Side-chain preferences at a nanobody interface with a winged helix-turn-helix regulator

The starting design is a 125-residue nanobody that sits against a largely helical face of its target, a bacterial winged helix-turn-helix transcriptional regulator. A structure prediction model supplies both the complexes and the judgement of each sequence change, so structures and outcomes alike are computed rather than measured. Residues are numbered sequentially along each chain, without an antibody numbering scheme.

Target sequence: MRAALDITCIYMYLRVQGKFMKLQSLPCYCATVRQVARAVTVLYEELLADSGLHATQYTALQVLDSVPNLTTTELAEAIGIDQTTATRTLALIRKGGLAIDTVGDDRRQRRWVLTAEGQARLRKLRPTWEAAQEAFEKRLGRAQAMALKKASYLAASRLTSS

Starting nanobody sequence: QVQLVESGGGSVQAGGSLRLSCAASGTGSILDIFGWFRQAPGKEREGVAALNAIADSTYYADSVKGRFTVSLDNAKNTVYLQMNSLKPEDTALYYCAAGFGFDFRILSPRNYYYWGQGTQVTVSA

All three binding loops take part. CDR1 lies along the target from E130 to K149, with the nanobody's I30 resting against E137, R142 and M146 and its D32 forming a salt bridge to K149. CDR2 covers the target from M146 to Y153, and its D56 pairs with K150. CDR3 spans the target's V63 to V67 and a second patch formed by R126, W129 and E130. Each variant is made from, and compared with, the current lead, which is initially this design.

The first variant, F100Y in CDR3, is predicted to be helpful. The phenylalanine lies against the target's W129. Tyrosine keeps that aromatic contact, reaches E130 and hydrogen bonds to it, while the nanobody's S29 comes to touch the target's Q133. The gain plausibly comes from adding a hydroxyl beside a carboxylate without giving up the ring. This variant becomes the current lead.

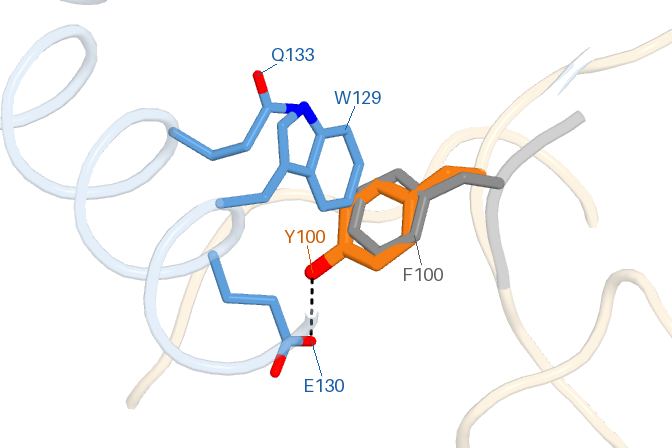
F100Y beside target residues W129, E130 and Q133, with the old side chain in gray, the new one in orange and the target's residues in blue. Dashes in these pictures mark polar contacts in a single prediction; the text counts only contacts that most of the models share.

In CDR2, I54V is predicted to be harmless but brings no gain. Isoleucine touches the target's M146, K149, K150 and Y153, and the shorter valine loses only M146. That contact appears dispensable while a branched hydrophobic side chain still meets the tyrosine ring and the lysines. The current lead keeps I54.

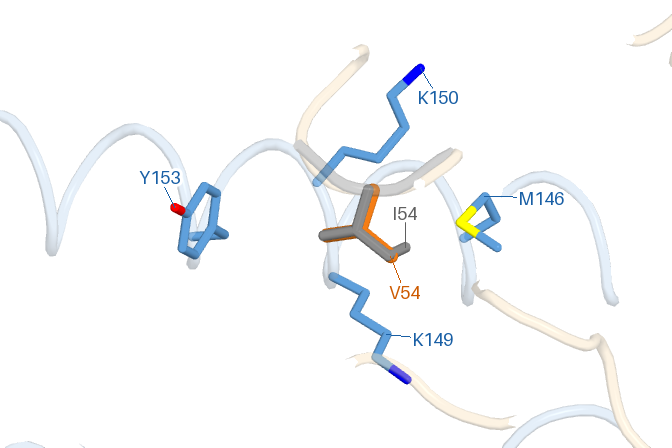
I54V with target residues M146, K149, K150 and Y153.

R110K, in CDR3, is expected to make little difference. In the current lead, the arginine hydrogen bonds to the backbone of the target's D65, whereas lysine lies against that residue and forms a salt bridge with it. Either positive side chain seems to suit this acidic neighbour, and R110 stays.

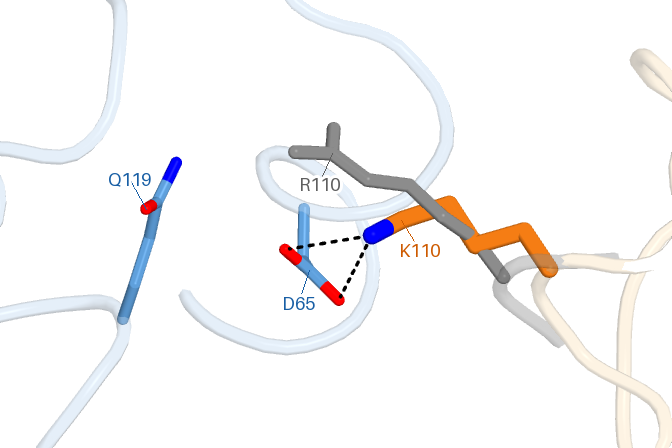
R110K with target residues D65 and Q119.

Combining S29D in CDR1 with A55S in CDR2 is expected to hurt badly. The serine at 29 touches the target's Q133; aspartate gains a backbone hydrogen bond with E137 but brings its negative charge close to E130. The nanobody's G28 and I30 lose their hold on the target's R142, and Y100 loses its bond to E130. Position 55 stays against the target's Y153 as either residue. Charge repulsion is a likely cause, although this pair cannot separate the two mutations. Neither is kept.

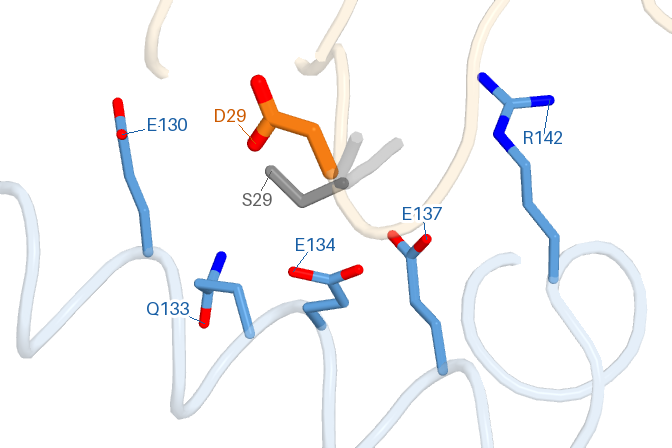
S29D with target residues E130, Q133, E134, E137 and R142.

The pairing of L31F in CDR1 with Y100L in CDR3 is predicted to be very harmful. Residue 31 only grazes the target's M146, before and after. Leucine at 100 still meets the target's W129 and reaches Q62, but no longer engages E130. Elsewhere, the nanobody's G28, S29 and F102 lose contacts with R142, Q133 and Q62, respectively. Removing the aromatic ring may be responsible, but so may the added bulk in CDR1, and both mutations are discarded.

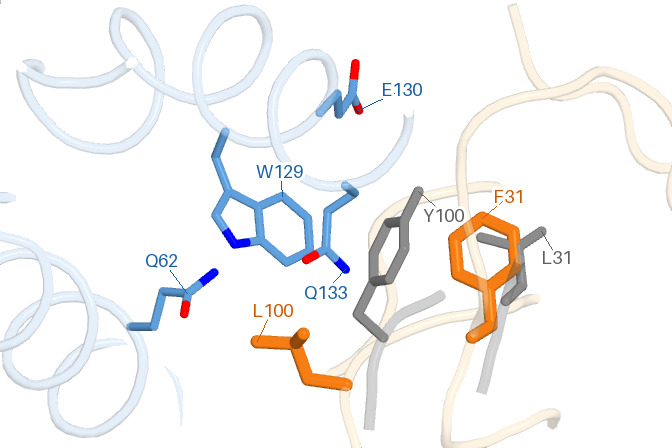
Y100L and L31F, shown with target residues Q62, W129, E130 and Q133.

S29E, made alone in CDR1, is predicted to do severe harm. Like aspartate, glutamate trades the contact with the target's Q133 for a backbone hydrogen bond with E137, and the bond from the nanobody's Y100 to E130 disappears. Both acidic replacements therefore fit one inference: the target's E130, E134 and E137 make this a poor place for another negative charge. S29 remains.

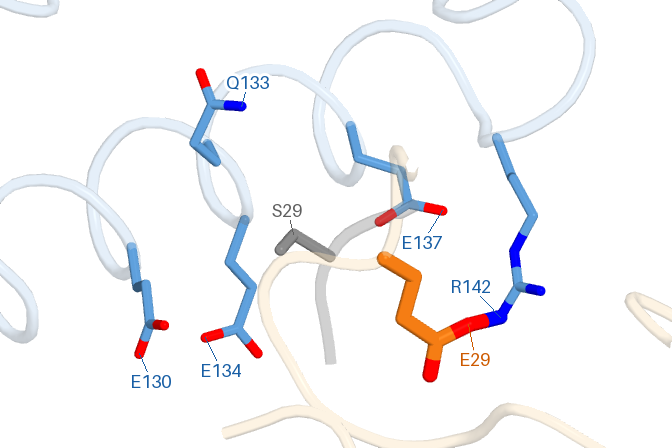
S29E with target residues E130, Q133, E134, E137 and R142.

Back in CDR2, A53Y is expected to help. Alanine scarcely reaches the target's K150, while tyrosine lies against both M146 and K150 and adds a backbone hydrogen bond with the lysine. Methionine and the hydrocarbon stem of lysine are good partners for an aromatic ring, which probably covers surface that alanine leaves bare. The current lead now carries Y53 and Y100.

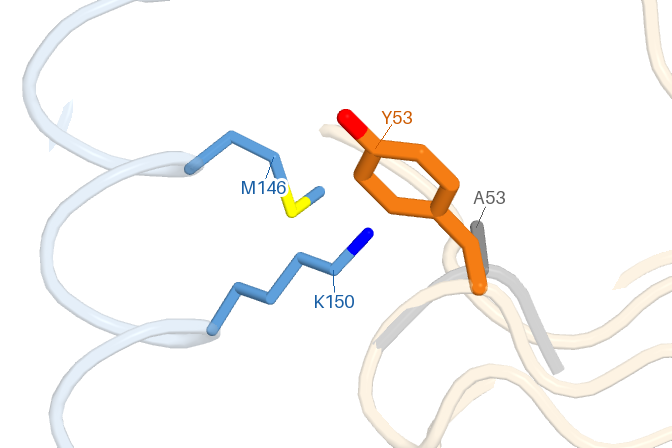
A53Y with target residues M146 and K150.

D103M in CDR3 is predicted to be harmful. The aspartate makes only marginal contact with the target's Y153, and methionine settles against that ring, but the nanobody's Y53 loses its backbone hydrogen bond with K150. The new hydrophobic contact may come at the expense of the fit of CDR2, so D103 is retained.

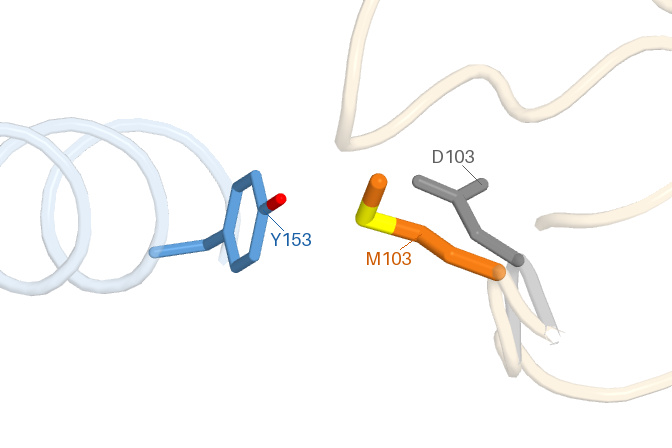
D103M with target residue Y153.

Two CDR3 mutations together, F102R and Y113A, are expected to hurt a great deal. F102 lies against the target's Q62, V63 and S66, whereas arginine only brushes V63 and V67. Alanine at 113 gives up most of the tyrosine's contact with the target's R126. Hydrogen bonds from the nanobody's G28 to R142, Y100 to E130 and N111 to S66 also vanish. Losing two rings, and placing a charge beside valines, plausibly loosens the interface, though the blame cannot be divided. The current lead is unchanged.

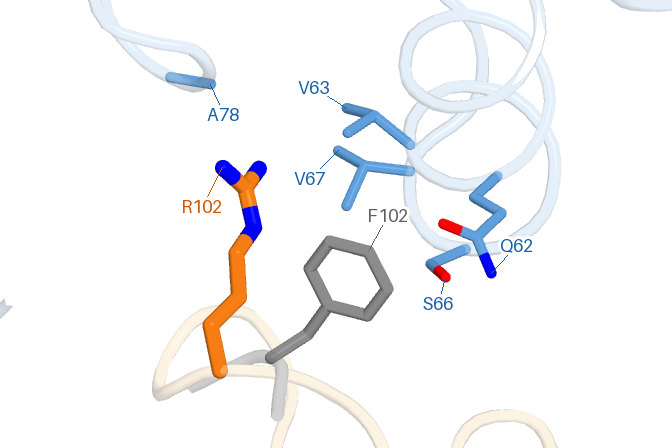
F102R with target residues Q62, V63, S66, V67 and A78.

With I30F in CDR1, the prediction is a harmful effect. Isoleucine nestles among the target's E137, R142 and M146 and makes a backbone hydrogen bond with E137. Phenylalanine loses the bond and only skims E137 and M146. The site seems to accommodate a compact branched side chain better than a broad ring, and I30 stays.

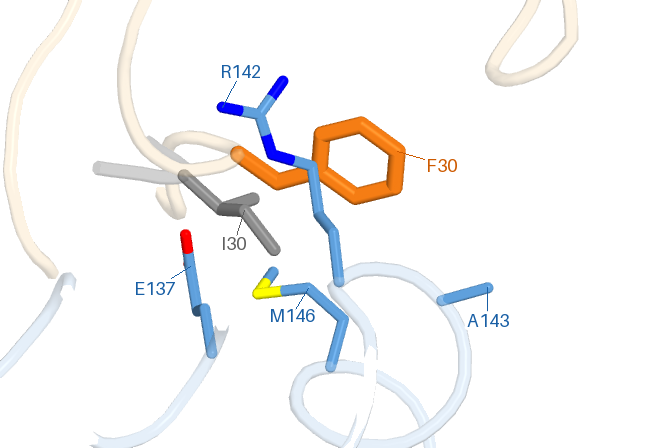
I30F with target residues E137, R142, A143 and M146.

The CDR3 mutation R105K is expected to hurt. Arginine hydrogen bonds to the backbone of the target's S66, while lysine finds no lasting partner. The nanobody's F104 gains contact with S66, but Y100 loses its bond to E130. Positive charge alone appears insufficient here, and the mutation is dropped.

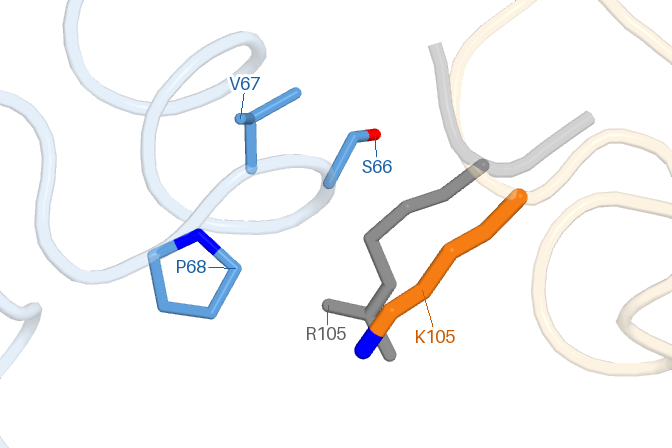
R105K with target residues S66, V67 and P68.

At the same position, R105H is predicted to be harmful. Histidine rests against the target's V67 but does not reproduce the bond to the S66 backbone. Together with the lysine variant, this suggests that the reach and hydrogen-bonding geometry of arginine matter. R105 is kept.

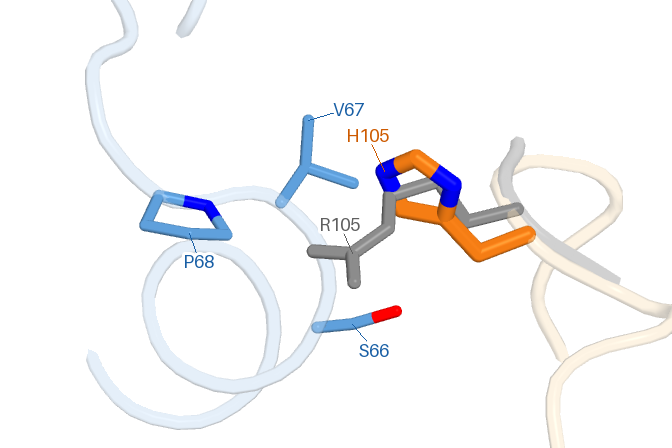
R105H with target residues S66, V67 and P68.

D32E in CDR1 and D56E in CDR2, made together, are predicted to be strongly harmful. Their respective salt bridges to the target's K149 and K150 survive, and E56 also lies along K150, yet the nanobody's Y53 loses its backbone hydrogen bond with that lysine. These contacts do not fully explain so large an effect. The longer side chains may alter the spacing of the loops, but neither is tested alone. Both aspartates remain.

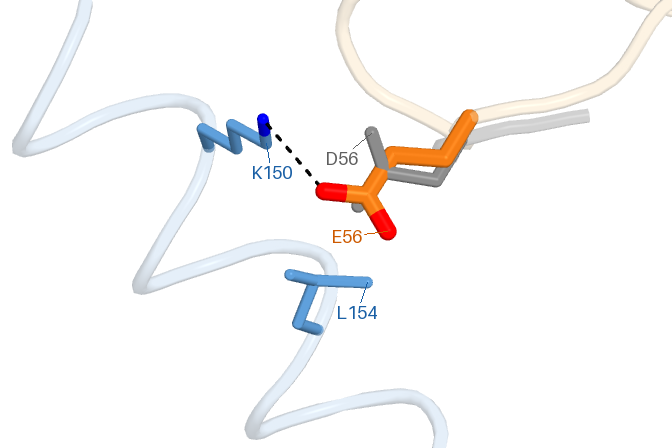
D56E with target residues K150 and L154.

L31P in CDR1 combined with F102M in CDR3 is expected to help. Proline, like leucine, only grazes the target's M146, and methionine keeps the contact with V63 while giving up Q62 and S66. The nanobody's S29 gains a hydrogen bond to the target's E137, and D32 comes against M146. Proline may steady CDR1 in a favorable shape, and methionine may suit the valine, but neither can be credited separately. Y100 loses its hydrogen bond to E130, so that bond is apparently not essential. Both mutations enter the current lead.

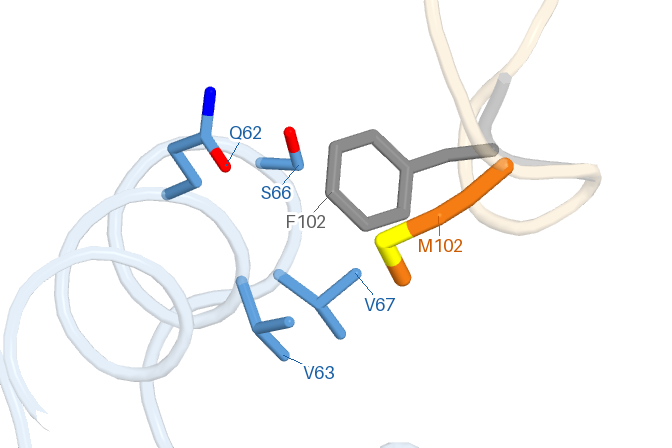
F102M with target residues Q62, V63, S66 and V67.

Y114W, in CDR3, is expected to hurt. Tyrosine hydrogen bonds to the target's E130, which tryptophan hardly reaches. The larger ring probably cannot present a donor where the tyrosine hydroxyl sits, and Y114 is retained.

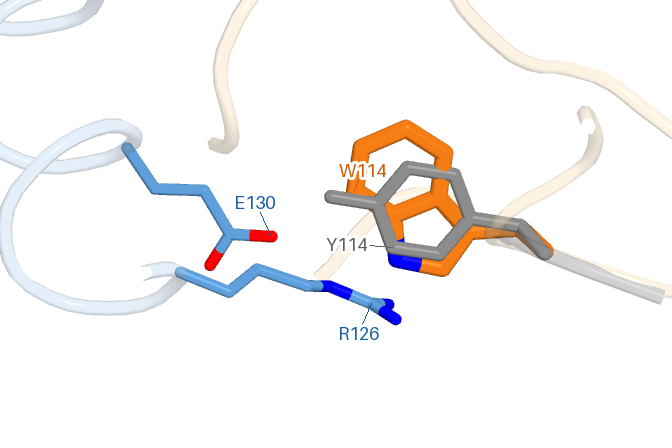
Y114W with target residues R126 and E130.

The best design overall carries L31P, A53Y, F100Y and F102M. It is predicted to be far better than the starting design, and its interface is modelled with confidence.

Final nanobody sequence: QVQLVESGGGSVQAGGSLRLSCAASGTGSIPDIFGWFRQAPGKEREGVAALNYIADSTYYADSVKGRFTVSLDNAKNTVYLQMNSLKPEDTALYYCAAGYGMDFRILSPRNYYYWGQGTQVTVSA

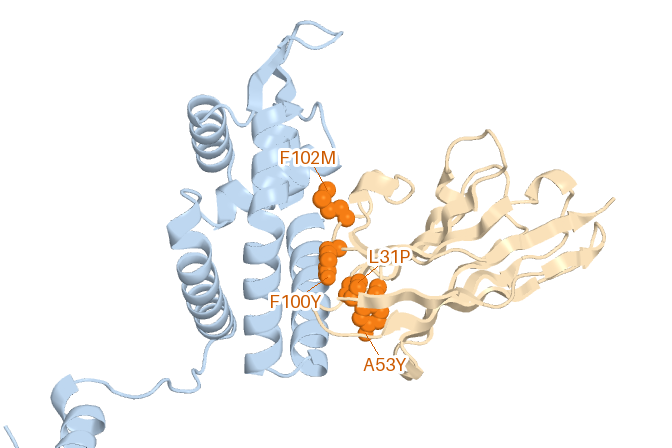
The whole final complex, with the target in pale blue, the nanobody in pale orange and the side chains that differ from the start as orange spheres.

Along the target's M146 to Y153, the predictions favor a nanobody with tyrosine at 53, a branched hydrophobic residue at 54, and aspartates at 32 and 56 facing K149 and K150. Near the target's E137 and R142, they favor a small neutral serine at 29 and isoleucine at 30. The target's R126, W129 and E130 are best met by tyrosines at 100, 113 and 114, although 113 is never varied alone. Around the target's V63 to V67, the preference is for hydrophobic residues at 102 and 104, arginine at 105 and a positive charge at 110, with methionine at 102 supported only alongside proline at 31. The predictions argue against an acid at 29, bulkier rings at 30 or 114, methionine at 103, and lengthening both aspartates at once. They also disfavor the paired mutations that replace CDR3 rings with leucine, arginine or alanine.